Mutating an antibody Fv against AAR022Wp

The target is AAR022Wp, from Saccharomycetaceae: MTEEPVTKKKRVEGRDGVRPSPTADEPGMPRSTLYISNLNDQVKISTLRTNLYLLFSTFGEVLRIAMSPKLRGQAFVVLSTVDEANLAMISLKDESFFGKPLRIQFSKSDMKEV

The starting Fv, with its heavy (HC) and light (LC) chains each numbered sequentially: VH: EVKLVESGGGLVQPGGSLSLSCAASGFTFSSSLMTWVRQPPGKALEWLALIIEFENIVTTEYSASVKGRFTISRDNSQSILYLQMNALRAEDSATYYCTRALRKYNTPDYWGQGTTLTVSS VL: DIQMTQSPASLSVSVGETVTITCRATKNIKNVLAWYQQKQGRSPQLLVYAASKLADGVPSRFSGSGSGTQFSLRINSLQSEDFGNYYCQHNYYSPLTFGGGTKLEIK

Co-folded model of the target and the binder:
């Protein structure tokens, strides 16, 4: 089989439930992981995480949301398919979220590499 | 079949405390979005709180009217949702409903029968 | 916070008529809106989710429409069992607020 898919290898570099590394803000090729930036960093991470779950679950099955204090105003959201991720990105472009417009891109890292 | 059964309502004095329970069956409780909603007599529905467990992290959100006074929690082993209510006020008098929300669109599709709290001096 | 304004507050109509209830959101909530029916003394029941999708077991005389900030629930050919209160709710992100309700009275 291929590899194709996947290869991408280390979806688990954190492998089980692997979380991709933060990437530069250049949009990459379509992937099931979205990089979210411009979040209001005066809002508690727990509140942002819960509300990112609610918001993105409208478009597909949310598998992971990665946030940390070291990644201020940033999150990674993993949906179950690339099509779901693409729909969320298109639908939520510049969405006002806690007073700031969301910036959404495909992650530079594939879940499989990590 | 999905069932939600609330209990624990009653009469309480202002400033008092009460804990509500919601026994759940017929669905995968641990992965479900659960909420509490109340309705004062003759008035509209009011969302109070939600709880979700995702990636083994439990997070909660509350309406401004109850934040700091009410605590939503769950026991996955017994499939029971709780609402601990402290510093009760007359305006907390209502019927309290627990709900299970659809995974997609976050929509309460099943409601319990409700349990009634009266706060009176 | 996203607020939901529902109208009318009450309606008195005859069996067989068509009724439209509206709900307005203070922010674009896409299609993430639900409608509930609550008969007196009973808990709410889901009628419509995602603005226009009918919940299982709901008669086809109910329909939802709208997106963004404006939404409607229509009841065609009203039946006597449709008497009660109707609420909209957005489920876009917290707080998940309800509209003020519409009391539907059958003449």
């Amino acid at each position: 089989m291929t590899e194709e898919p996947v290869t991408k290898k280390k979806r688990v570099e954190g492998r089980d439930g692997v979380r991709p590394s933060p990437t530069a803000d250049e949009p990459g090729m379509p992937r099931s992981t979205l990089y979210i930036s411009n979040l209001n960093d005066q809002v508690k991470i727990s509140t942002l995480r819960t509300n990112l779950y609610l918001l993105f679950s409208t478009f597909g099955e949310v598998l992971r949301i990665a946030m940390s204090p070291k990644l201020r105003g940033q999150a990674f959201v993993v949906l179950s398919t690339v099509d779901e991720a693409n729909l969320a990105m298109i639908s939520l472009k510049d969405e006002s979220f806690f007073g700031k417009p969301l910036r959404i891109q495909f992650s530079k890292s594939d879940m499989k590499e990590v | 079949e999905v069932k939600l059964v609330e209990s624990g309502g009653g009469l309480v004095q202002p400033g008092g405390s009460l804990s509500l329970s919601c026994a759940a069956s017929g669905f995968t409780f641990s992965s479900s979005l659960m909420t509490w909603v109340r309705q004062p007599p003759g008035k509209a529905l009011e969302w109070l709180a939600l709880i979700i467990e995702f990636e083994n992290i439990v997070t909660t959100e509350y309406s401004a009217s109850v934040k700091g006074r009410f605590t939503i929690s769950r026991d996955n082993s017994q499939s029971i949702l709780y609402l601990q209510m402290n510093a009760l006020r007359a305006e907390d008098s209502a019927t309290y409903y627990c709900t299970r929300a659809l995974r997609k669109y976050n929509t309460p599709d099943y409601w319990g029968q409700g349990t009634t709290l009266t706060v009176s001096s | 916070d996203i607020q939901m304004t529902q109208s009318p507050a009450s309606l008195s109509v005859s069996v067989g008529e068509t009724v439209t209830i509206t709900c307005r959101a203070t922010k674009n909530i896409k299609n993430v809106l639900a409608w509930y029916q609550q008969k007196q003394g009973r808990s709410p029941q889901l009628l419509v989710y995602a603005a226009s999708k009918l919940a299982d077991g709901v008669p086809s005389r109910f329909s939802g429409s709208g997106s963004g900030t404006q939404f409607s629930l229509r009841i065609n050919s009203l039946q006597s069992e449709d008497f009660g209160n109707y609420y909209c709710q957005h489920n876009y992100y917290s707080p998940l607020t309800f509209g003020g309700g519409t009391k539907l009275e059958i003449k």

All the structures and outcomes here are model predictions, and none has been checked by experiment.

Design 1 puts HC I52R/Y105G into the starting Fv, and the predicted loss is large. In the parent, HC Ile52 in CDR-H2 lies against target Tyr53, and HC Tyr105 in CDR-H3 against target Thr58. The mutant cannot be placed reliably on the target, so its contacts are unknown. Trading a hydrophobic side chain for a charge and removing a ring could each be costly.

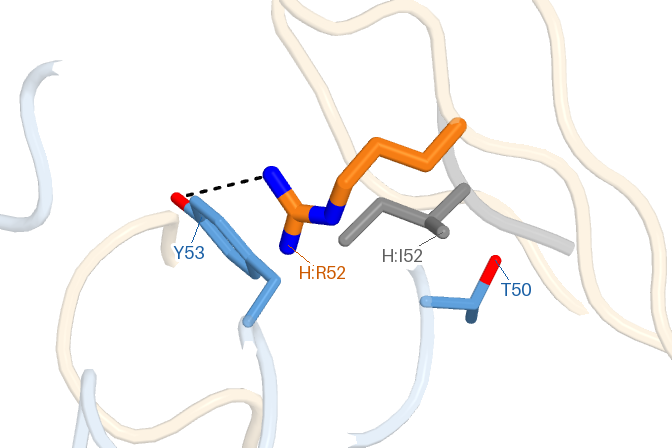
HC I52R near target Thr50 and Tyr53, with the old side chain in gray, the new one in orange and target residues in blue. The close-ups each come from a single predicted structure, whose polar contacts are dashed; only those that persist from model to model count as bonds in the text.

Design 2, HC L33T/Y105R, comes out behind in the prediction. HC Arg105 keeps the contact with target Thr58 and hydrogen bonds to the backbone of Ser57 and Thr58. In CDR-H1, HC Leu33 grazed target Leu54, and the threonine only grazes Tyr53. LC Tyr93 loses touch with target Phe97, but these shifts do not clearly explain the loss.

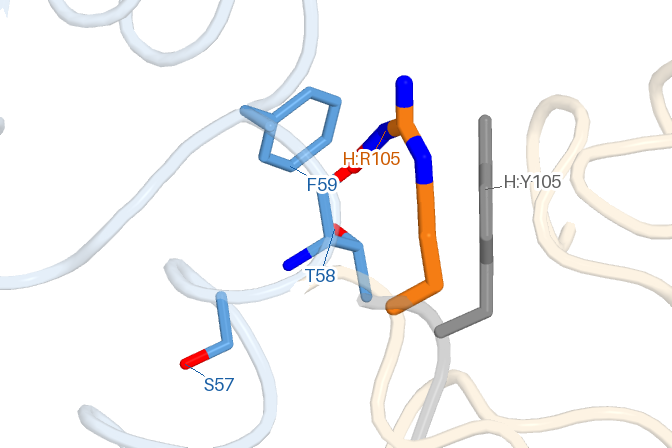
HC Y105R with target Ser57, Thr58 and Phe59.

With LC Y93R/L96E in CDR-L3, design 3 has a much weaker modelled interaction. LC Tyr93 rested on target Asn51 and Phe97, whereas the arginine forms a salt bridge with Glu95 and a hydrogen bond to the Ser96 backbone. LC Glu96 loses the leucine's faint contact with target Leu54, and HC Glu61 lets go of target Thr47. Charges probably fit poorly this near the hydrophobic face of the target helix, even with a new salt bridge.

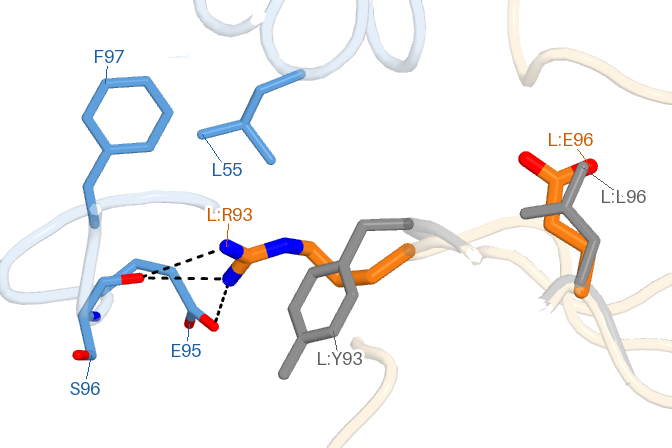
LC Y93R/L96E with target Leu55, Glu95, Ser96 and Phe97, the old binder overlaid on the new pose.

Design 4 is HC L50F alone, and it is predicted to destabilize the complex severely. The CDR-H2 leucine only brushed target Thr50 and Leu54, while the phenylalanine presses against both. More contact need not mean a better fit, and the rigid ring may be too bulky for this space.

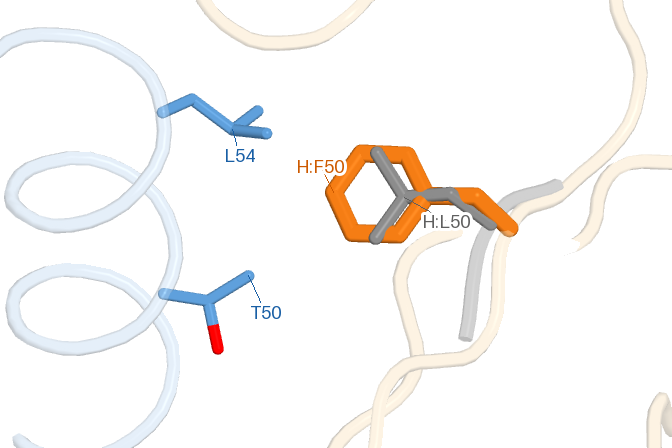
HC L50F with target Thr50 and Leu54.

HC E55D, in design 5, gives a predicted gain and becomes the parent. The CDR-H2 glutamate paired with target Arg49 and Arg64 and hydrogen bonded to the Ile65 backbone. Of these partners, the aspartate keeps only Arg64, while HC Leu50 settles onto target Leu54. The contacts alone do not explain the gain, though a shorter acid has less flexibility to lose on binding.

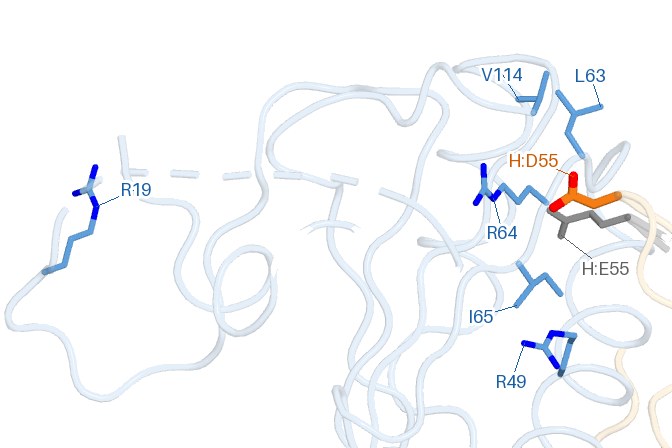
HC E55D with target residues including Arg49, Arg64 and Ile65.

Design 6 combines HC I52G/Y105E with LC Y93F, and the modelled interface deteriorates sharply. Glycine at HC 52 gives up the contact with target Tyr53. HC Glu105 leaves target Thr58 and only skims Ser57, and LC Phe93 stays on target Asn51. Lost packing on the helix is a plausible cause, but the three mutations cannot be separated.

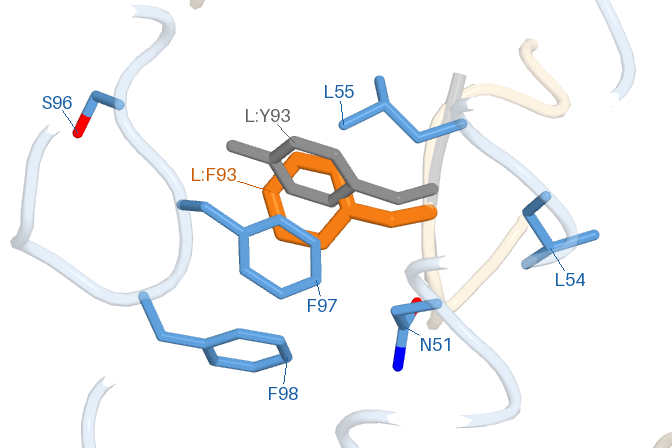
LC Y93F with target residues including Asn51, Leu55 and Phe97.

Design 7 brings HC I52L/F54L together with LC N91S, and the modelled interaction gets stronger. HC Leu52 sits against target Tyr53 as the isoleucine did. HC Leu54 keeps the phenylalanine's contacts with target Tyr53, Arg64 and Ile65, and touches Leu63 in place of Arg49. In CDR-L3, LC Ser91 just reaches target Leu54, where the asparagine had no lasting partner. HC Leu33 also joins in at target Tyr53, suggesting a snugger hydrophobic cluster. No single mutation can take the credit, and all three pass into the new parent.

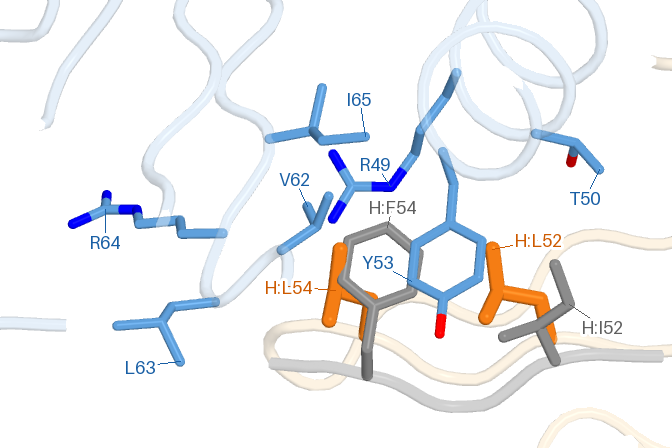
HC F54L/I52L with target residues including Tyr53, Leu63, Arg64 and Ile65.

In design 8, HC D55E/I57Y with LC S94V falls far behind in the prediction. HC Glu55 still pairs with target Arg64, and HC Tyr57 in CDR-H2 lies on target Arg49 as the isoleucine did. LC Val94 in CDR-L3 keeps the backbone hydrogen bond to target Asn51 but lacks the serine's side-chain bond. Undoing the earlier aspartate probably contributes, although so little changes in the contacts that the size of the loss is unexplained.

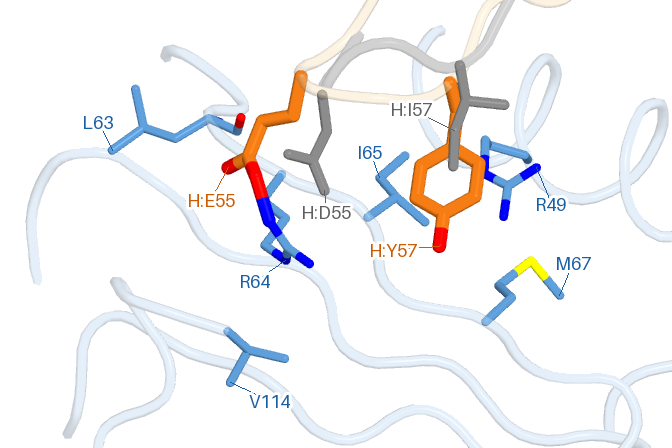
HC D55E/I57Y with target residues including Arg49, Arg64 and Met67.

LC V32L, design 9, leaves the prediction about level, and the parent stays. Valine and leucine at this CDR-L1 position both lean on target Thr58. HC Tyr105 slips off that threonine, and HC Lys104 trades contact with target Phe59 for a backbone hydrogen bond to Ser57. The extra carbon seems only to reshuffle contacts.

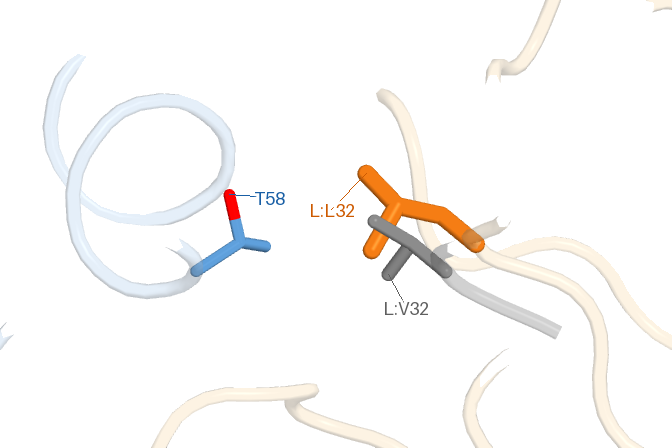
LC V32L with target Thr58.

Design 10, LC V32A/Y93I, is predicted to stabilize the complex, and both mutations are carried forward. LC Ala32 only grazes target Thr58. LC Ile93 replaces the tyrosine's firmer contact with target Asn51 with light touches on Asn51, Leu54 and Leu55. Meanwhile HC Asp55 gains a salt bridge to target Arg49 and a hydrogen bond to the Ile65 backbone, and HC Leu50 returns to target Leu54. Smaller LC side chains may let the HC seat better, though neither mutation is tested alone.

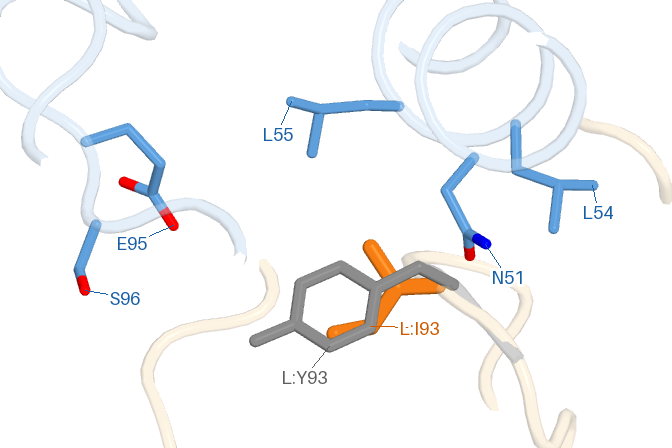
LC Y93I with target residues including Asn51, Leu54 and Leu55.

Design 11 tries HC S31D, with no real change in the modelled interaction. Neither serine nor aspartate holds a contact with the target from this CDR-H1 position, so the added charge seems to have nothing to act on. The parent is kept.

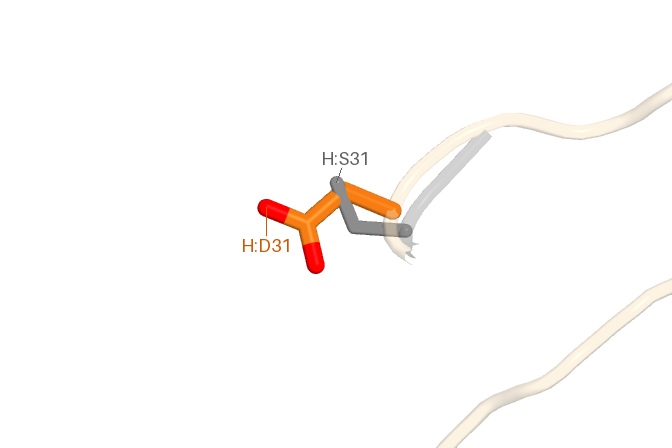
HC S31D, with the old binder overlaid on the new pose and no target residue near enough to draw.

Design 12 joins HC S31D with LC Y92L/S94A and roughly ties the parent in the prediction, so it is not adopted. HC Asp31 again finds no partner. In CDR-L3, LC Tyr92 touched target Leu55 and Glu95 and hydrogen bonded to the latter. The leucine drops Glu95 but stays on Leu55 and adds a backbone hydrogen bond to it, perhaps an even trade. LC Ala94 preserves the serine's backbone bond to target Asn51.

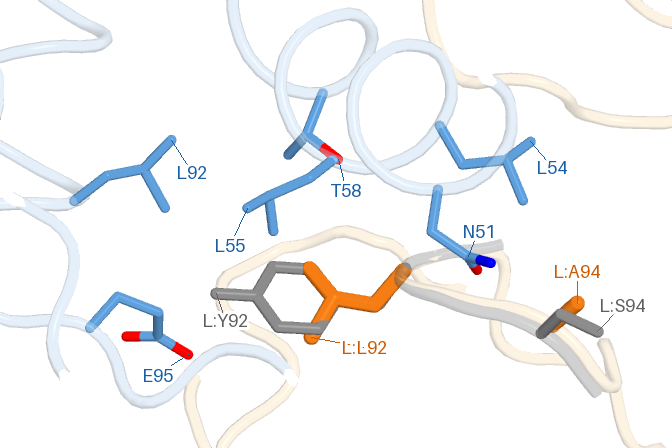
LC Y92L/S94A with target residues including Asn51, Leu55 and Glu95.

HC D55Y with LC D56L/S91A makes design 13, a predicted loss. HC Tyr55 lies against target Arg64 and hydrogen bonds to it, but the salt bridges to Arg49 and Arg64 are gone, as is the bond to the Ile65 backbone. LC 56 in CDR-L2 stays out of contact, and LC Ala91 skims target Leu54 much as the serine did, now also brushing Thr58. Removing the acid beside the arginines is the likeliest cause.

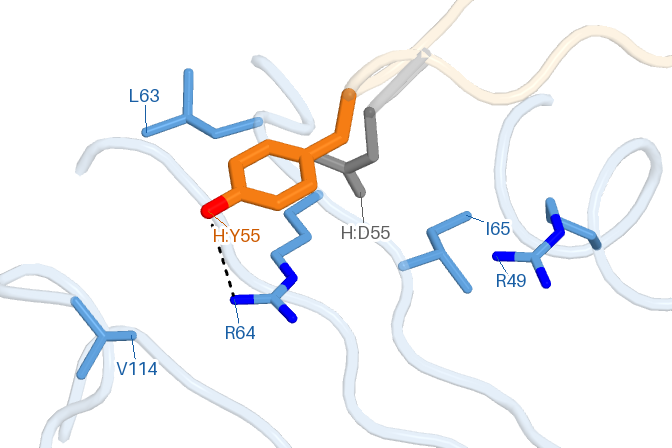
HC D55Y with target residues including Arg49, Arg64 and Ile65.

For design 14, HC V58I with LC Y92L, the modelled interface holds about steady and the parent remains. HC 58 in CDR-H2 has no lasting target contact as valine or isoleucine. LC Leu92 again exchanges target Glu95 for a backbone hydrogen bond with Leu55, which suggests that the tyrosine's hydroxyl is dispensable.

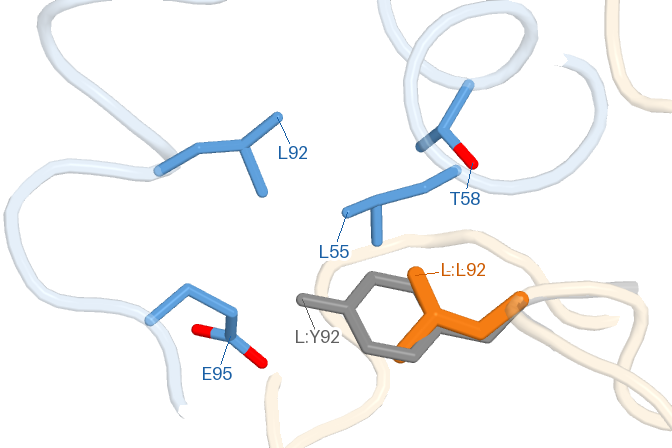
LC Y92L with target Leu55, Thr58, Leu92 and Glu95.

Design 15 is LC S94A on its own, and it makes little predicted difference, so the serine stays. In this parent, LC Ser94 hydrogen bonds to target Asn51 only through its backbone, which alanine can do equally well.

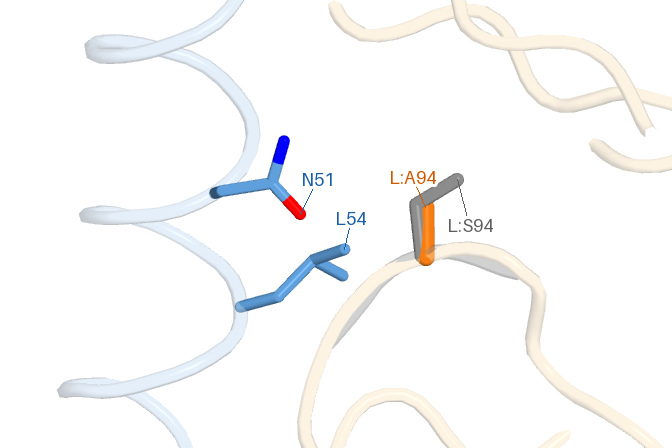
LC S94A with target Asn51 and Leu54.

The best overall is design 10, which carries HC I52L/F54L/E55D and LC V32A/N91S/Y93I. It comes out far ahead of the starting Fv in the prediction, with a confidently modelled interface.

Its sequence: VH: EVKLVESGGGLVQPGGSLSLSCAASGFTFSSSLMTWVRQPPGKALEWLALILELDNIVTTEYSASVKGRFTISRDNSQSILYLQMNALRAEDSATYYCTRALRKYNTPDYWGQGTTLTVSS VL: DIQMTQSPASLSVSVGETVTITCRATKNIKNALAWYQQKQGRSPQLLVYAASKLADGVPSRFSGSGSGTQFSLRINSLQSEDFGNYYCQHSYISPLTFGGGTKLEIK

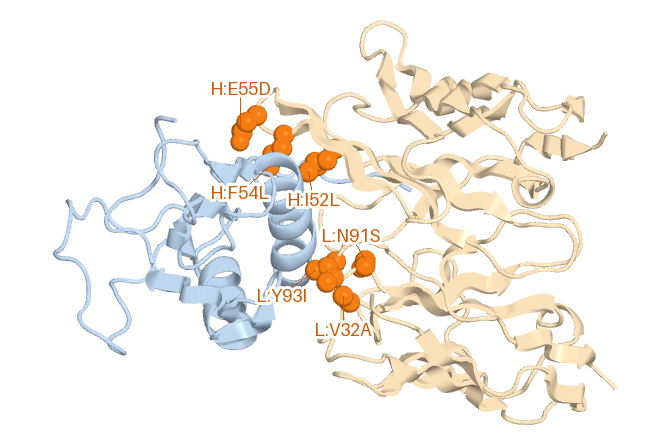
The final complex, with the target in pale blue, the binder in pale orange and side chains that differ from the start as orange spheres.

Against this target, the predictions favor medium-sized aliphatic side chains along the helix that bears Thr50, Tyr53 and Leu54. HC Leu50 covers target Thr50 and Leu54, HC Leu52 meets Tyr53, and HC Leu54 spans Tyr53 and the neighboring strand at Arg64 and Ile65. Beside them, the favored residue at HC 55 is a short acid facing target Arg49 and Arg64.

Polar contacts surround this core, though most were never varied. HC Thr59 and Glu61 hydrogen bond to target Thr50 and Thr47, and HC Asn106 to the target Leu54 backbone. HC Arg103, HC Lys104 and LC Lys30 pair with target Glu61, Glu84 and Glu95, respectively.

On the LC, the predictions favor the pairing of alanine at 32 with isoleucine at 93. They accept tyrosine or leucine at 92, against target Leu55, and serine or alanine at 94, where the backbone binds target Asn51. HC 31 and 58 offer little to gain.

The clearest thing to avoid is phenylalanine at HC 50. With less certainty, because these mutations came in groups, the predictions also argue against arginine or glycine at HC 52, losing the acid at HC 55, replacing HC Tyr105 with glycine or a charged residue, and putting charges at LC 93 and 96.